The surface this nanobody covers on a Brevibacillus GNAT-family acetyltransferase spans several strands, their adjoining loops and a helical flank. All structures and effects on binding described here come from computation, not experiment.

Target sequence: MSLSFYQDQLLINSLEQQELPRAVEIYNSNPNYNVLTNGEPTLTLAELSREYEDANQYPTGHWLAIRYEDKIIGISHILLENPNDQKPWIGLLLIDSSYQGKGYGKKAYLMLEEYFRSLDKKTVHIGVITSNQRALDFWGKLGFEQYRQVTASVGKLTQPVLCMAKFL

Starting nanobody: QVQLVETGGGLVQPGGSLKLSCAASGSSFSIKVMGWYRQAPGKQRELVATMLSDDNPYSEDSVKGRFTISRDNAKNTVYLQMNSLKPEDTAVYYCNAIRFRRGLLDYWGQGTQVTVSS

Folding the sequences together gives this model.
Amino acid sequence: MSLSFYQDQLLINSLEQQELPRAVEIYNSNPNYNVLTNGEPTLTLAELSREYEDANQYPTGHWLAIRYEDKIIGISHILLENPNDQKPWIGLLLIDSSYQGKGYGKKAYLMLEEYFRSLDKKTVHIGVITSNQRALDFWGKLGFEQYRQVTASVGKLTQPVLCMAKFL
Amino acid sequence: QVQLVETGGGLVQPGGSLKLSCAASGSSFSIKVMGWYRQAPGKQRELVATMLSDDNPYSEDSVKGRFTISRDNAKNTVYLQMNSLKPEDTAVYYCNAIRFRRGLLDYWGQGTQVTVSS
């Protein structure tokens, strides 16, 4: 199933393999996020290509581009049914640093939320590394609440992760 | 992809011992959180023991003092040494690995049967 959403000059649709070089730039505009989630401030195209291909092993998974004025300004990955809990998850929502602070992340989330509602999903789920205060503030303002903490492997380290959910 | 293979299950008399092994393959050495769950007939799968980091073992109260989890990082293998086995320990034992990567992702082995019977 192809995903395509347009609202208020934002277009969200599939991130294609030939677009991965731009996705690398978006990742690398967020070095602190990369350190927290991958242990290094930058990712290579080879590393992202591997992530892209690995995620395709999940049939309900979708890599998405967030586009503004014909430019990819962000990327996302969602699972409509996470194999762990059978719930919809947003596993990644990342905006190019030069487009941050302008409401695009919130707007992209709300567009994805409406998509989940259209599929009759009752909740949406995320995981946040407990030391990532910026993400906690962002998701908290959107109405997400923690419901458990789990210790997990994150990159080369183990870290506590907050599982958070929002009722739709 | 990561695959987990359990070995070491079997039949044992009460009071006996078994050592379970779980080898991880698929080239991922970065999965640090690995452990053991068990599921008895008619019951939900429950945590038994887990490695929370390279040297931070945890065991549930019901098995504490009898079961010991350990890890060999060079072999990507976790072990569960089970001593003083009781009939209530009869279950399928599953290896689990927990990774956070675009959502929380669990990996599970196929399980190994442990039967404690006189």

Residues are numbered sequentially along each chain, without an antibody numbering scheme. Swaps always refer to the binder, and the starting nanobody is the first working design.

## Design 1: CDR1 and CDR3

With M34L+F100L, predicted affinity falls. Binder L100 keeps the phenylalanine's contacts with target G127, V154 and V161 and its backbone hydrogen bond to S153. L34 newly reaches target T151, A152 and T158, but neighboring binder V33 loses its hold on target T151–S153, which may outweigh the gains.

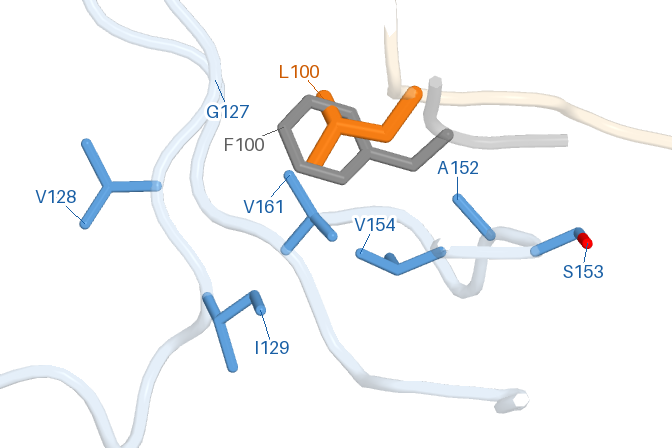
F100L near target G127, S153, V154 and V161, with the old side chain gray, the new one orange and target residues blue. Each close-up shows one of several predicted models, with close polar atoms joined by dashes; the text goes by what most predictions agree on, which may be fewer bonds.

## Design 2: all three loops

K32V+S53P+R99K+L105K is predicted to diminish binding sharply. Binder K32 had a backbone hydrogen bond to target S153, and L105 lay against target Y58. The variant cannot be placed reliably on the target, so no contact explains the loss.

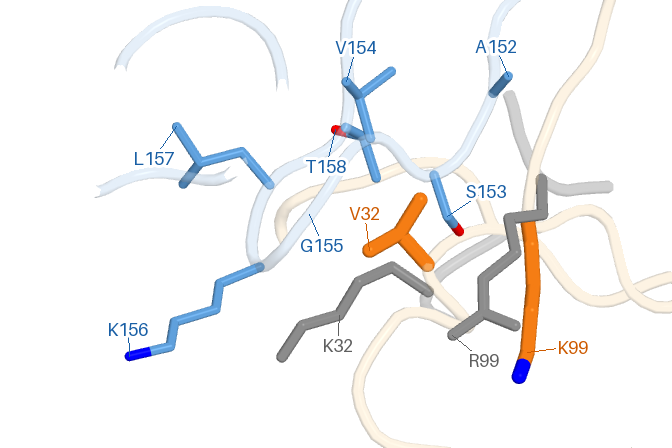
K32V and R99K near target A152–T158, with the variant laid onto the earlier design's pose.

## Design 3: CDR2 and CDR3

S53N+D106E leaves predicted affinity essentially unchanged. Binder residue 53 only grazes target T158 in either form. The longer E106 keeps its contacts with target N84 and adds a salt bridge to R148, without net benefit for the pair. The starting sequence remains the working design.

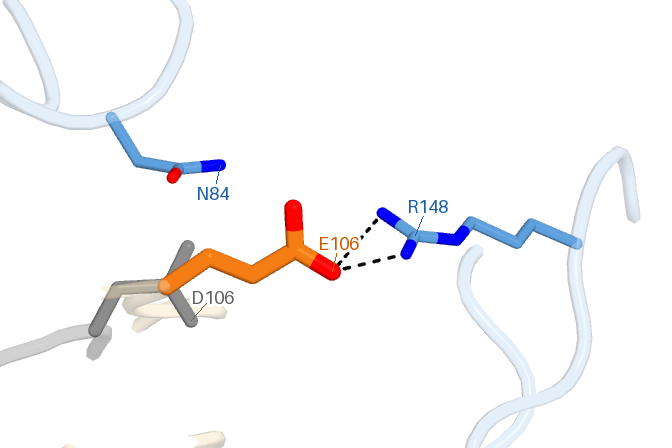
D106E beside target N84 and R148.

## Design 4: CDR1 and CDR2

The modelled interface deteriorates with M34L+L52T. Binder residue 52 stays marginal, while L34 settles against target T151 and A152. V33 again loses its contacts with target T151–S153, suggesting that L34 competes with its neighbor for this strand.

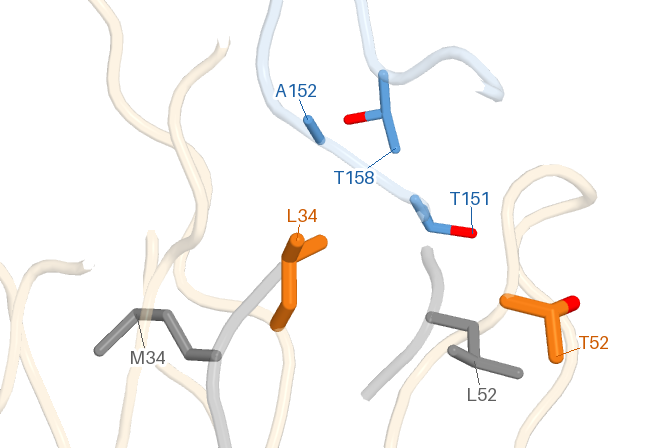
M34L and L52T near target T151, A152 and T158.

## Design 5: within CDR3

Predicted affinity rises with R102G+D106E, which becomes the working design. Glycine gives up the arginine's salt bridge to target E51 and its packing against W63, H77 and G91. Binder E106 pairs with target R148, F29 gains target E51, and F100 trades target V154 and V161 for W89.

Since D106E brought no gain alongside S53N, removing bulk at 102 may be what helps, although neither swap is tested alone.

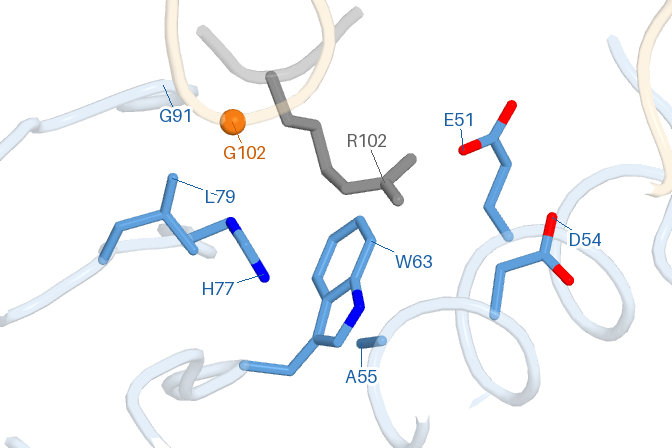
R102G among target E51, W63, H77 and G91.

## Design 6: all three loops

For K32R+S53A+F100D+R101V, predicted affinity decreases steeply. Binder residues 32 and 100 keep their backbone bonds to target S153, but D100 loses the aromatic ring's contacts with target W89 and G127. Placing a charge beside nonpolar target V154 is plausibly costly, though the other swaps may contribute.

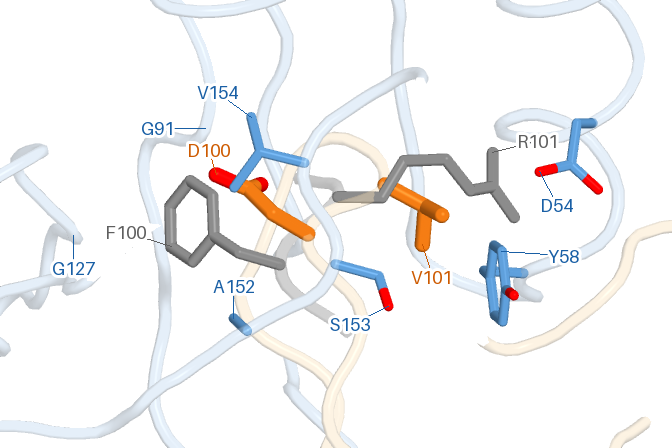
F100D and R101V near target D54, Y58, G127, S153 and V154.

## Design 7: CDR1 and CDR3

The modelled interface deteriorates markedly under V33T+G102N. Binder T33 adds hydrogen bonding to target S153, and N102 bonds to target H77, while binder L52 and I98 lose bonds to target T158 and S153, respectively. New polar contacts may not repay the cost of shedding water and disturbing existing ones.

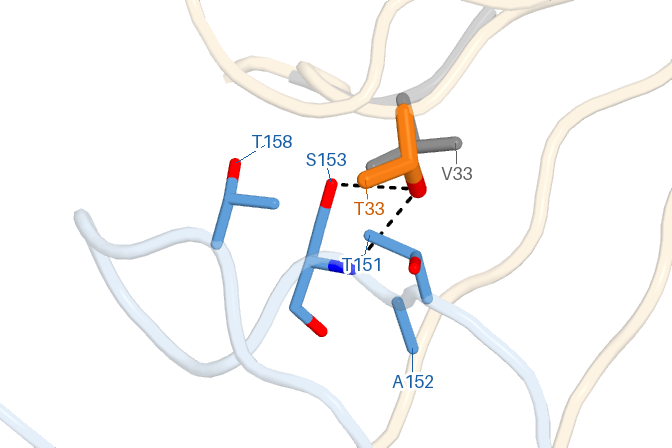
V33T beside target T151, A152, S153 and T158.

## Design 8: CDR1 and CDR3

M34L+F100L, now on the background containing G102 and E106, is predicted to boost binding and is carried forward. Binder L34 meets target T151, and V33 again loses contacts. Binder K32 gains a hydrogen bond to the backbone of target K156, and binder D54 bonds to target T158.

In design 1, L100 merely preserved contact with target V154 and V161. Here it restores contact that F100 had lost, which may explain why the same pair has the opposite effect.

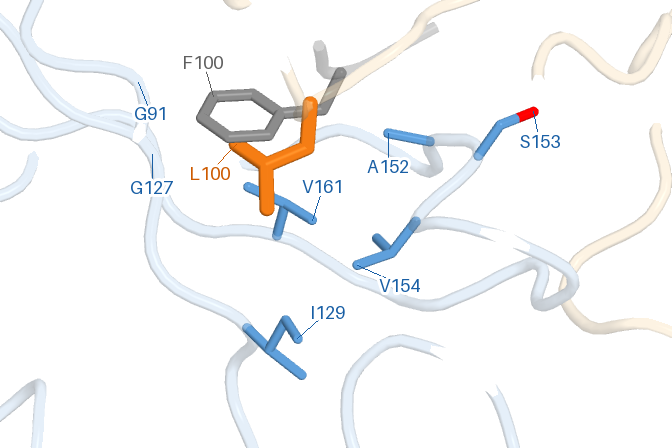
F100L near target G127, S153, V154 and V161.

## Design 9: all three loops

Predicted affinity falls sharply with L34H+L52F+D54K+L104M. Binder H34, F52 and M104 all add contacts. However, K54 abandons the aspartate's hydrogen bonds to target T158, and binder R71 loses that partner too. The added contacts apparently cannot compensate for disrupting this polar network.

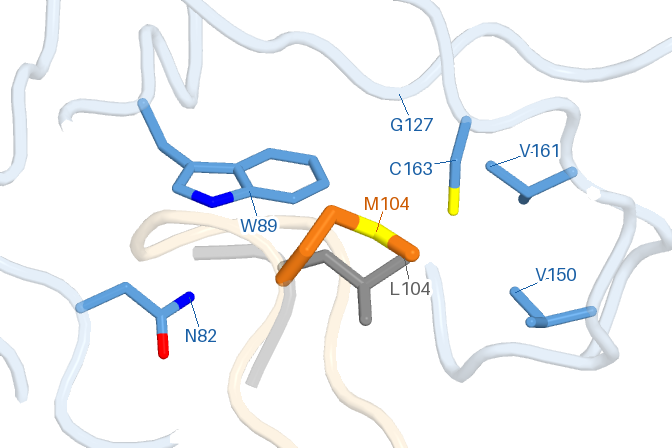
L104M among target N82, W89, G127 and V161.

## Design 10: CDR2 and CDR3

D54Y+L105F lowers predicted affinity. Binder F105 retains the leucine's contacts with target Y58, L79 and P83 and extends to N84. Y54 makes no lasting contact, and binder R71 again releases target T158. A short carboxylate seems better suited to this threonine than a large ring.

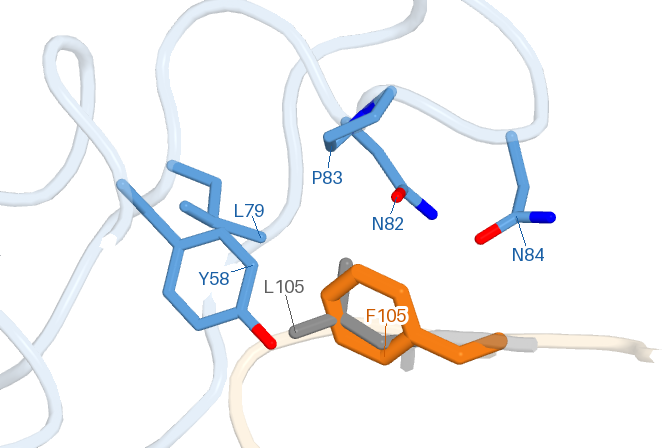
L105F near target Y58, L79, P83 and N84.

## Design 11: within CDR2

L52T+S53N is predicted to diminish binding greatly. Both binder positions previously touched the target only lightly, and N53 now rests against target Q159 and P160. Binder D54, although unchanged, loses its bonds to target T158, so the swaps may act by shifting the loop.

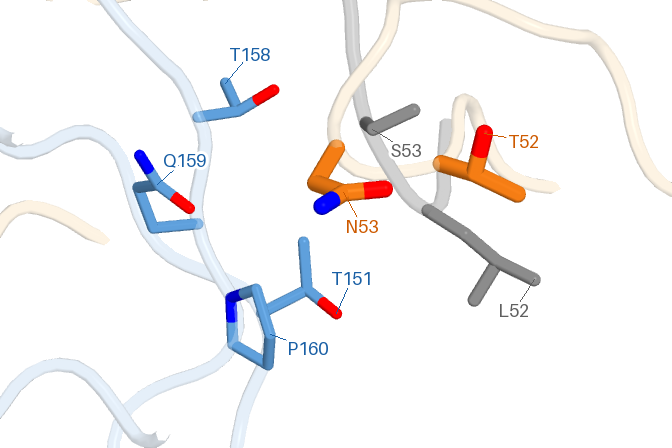
S53N and L52T near target T151, T158, Q159 and P160.

## Design 12: CDR1 and CDR2

Predicted affinity increases with S27R+S28T+I31V+S53D, and this becomes the working design. Where serine only brushed target D54, binder R27 forms a salt bridge with it. T28, V31 and D53 make little or no contact. Charge pairing with the acidic helix is the likeliest explanation, but it is not isolated.

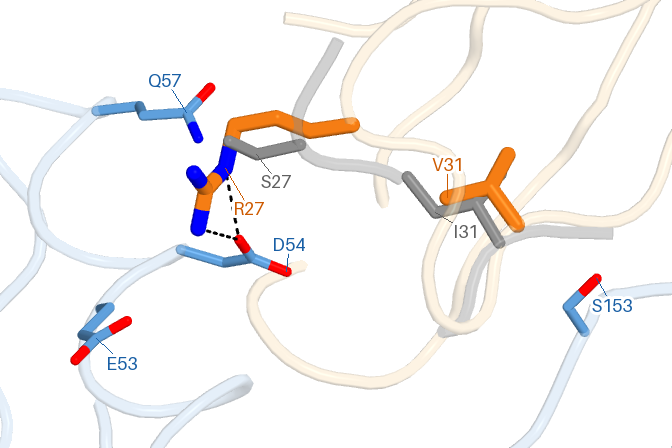
S27R and I31V near target E53, D54, Q57 and S153.

## Design 13: CDR1 and CDR2

With L34E+D54L, the modelled interface deteriorates severely. Binder E34 exchanges packing against target T151 for a hydrogen bond to T158. The side chain of L54 cannot hydrogen-bond, and the links from binder positions 54 and 71 to target T158 disappear. E34 appears to be a poor substitute for them.

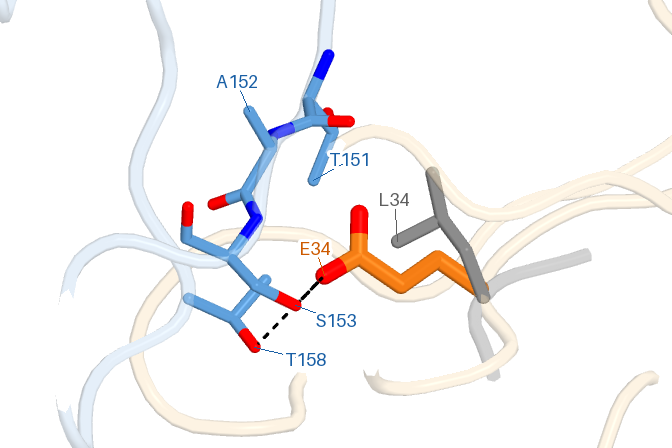
L34E beside target T151, A152, S153 and T158.

## Design 14: CDR1 and CDR3

L34Y+I98L brings a large decrease in predicted affinity. Binder L98 preserves the isoleucine's contacts with target V150, A152 and S153. Y34 keeps target T151 and bonds to T158, while binder R71 loses its bond there. The larger ring may intrude on that network, but the contacts do not fully explain so large a loss.

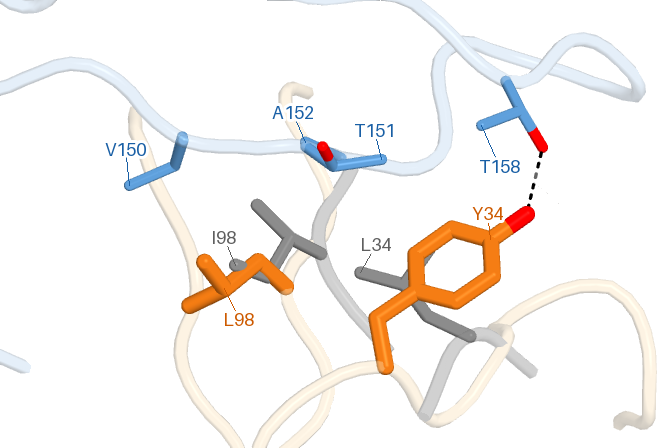
I98L and L34Y near target V150, T151, A152 and T158.

## Design 15: CDR1 and CDR3

Predicted affinity falls with F29R+G102M. Binder F29 lay against target R50 and E51, whereas R29 puts a positive charge close to R50. M102 fills space by target A55, Y58 and H77, but binder R101 loses its bonds to target T37. Repulsion and crowding could each contribute.

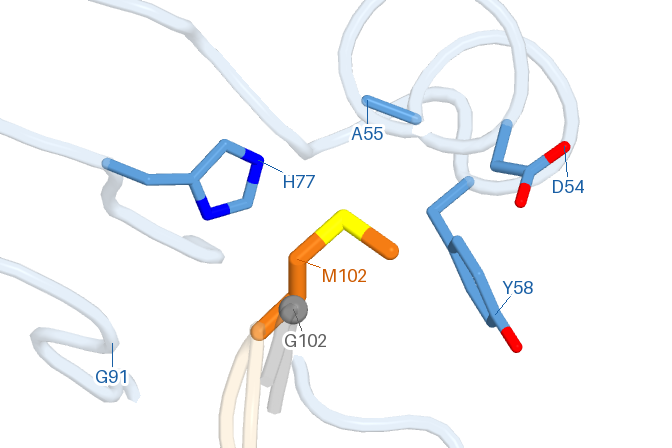
G102M among target D54, A55, Y58, H77 and G91.

## What the predictions favor

Design 12 is the best overall, with a confidently modelled interface and much higher predicted affinity than the start. It carries S27R+S28T+I31V+M34L+S53D+F100L+R102G+D106E.

Final nanobody: QVQLVETGGGLVQPGGSLKLSCAASGRTFSVKVLGWYRQAPGKQRELVATMLDDDNPYSEDSVKGRFTISRDNAKNTVYLQMNSLKPEDTAVYYCNAIRLRGGLLEYWGQGTQVTVSS

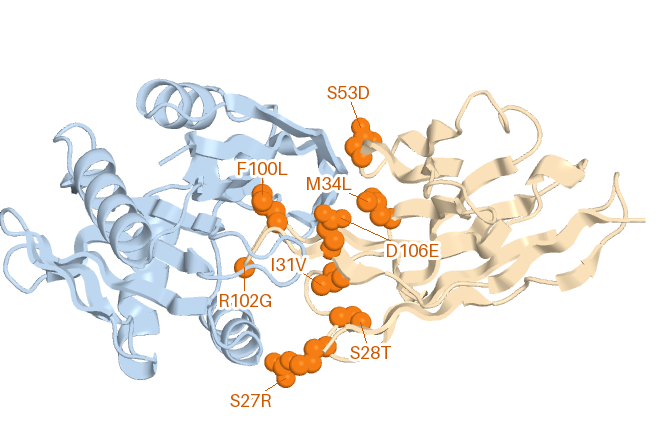
The whole final complex, with the target pale blue, the binder pale orange and side chains that differ from the start as orange spheres.

The predictions favor a binder anchored along target V150–V161. Binder K32, I98 and L100 bond through their backbones to target S153, with nonpolar side chains at 98 and 100 covering the surrounding strands. Binder D54 and R71 hydrogen-bond to target T158, and leucine at 34 meets target T151, though the M34L+F100L pair helps only once G102 and E106 are present.

Acidic target E51 and D54 suit the binder's arginines at 27, 99 and 101. On the other side, binder L104 and L105 supply nonpolar contact with target W89, Y58 and P83, while E106 pairs with target R148. Glycine is favored at binder position 102.

The changes to avoid, all inferred from combined swaps, are replacing binder D54 or L52, putting polar or aromatic residues at 34, introducing charge at 100, adding bulk at 102 and placing a positive charge beside target R50. Extra contacts are a poor guide when they come at the expense of established hydrogen bonds.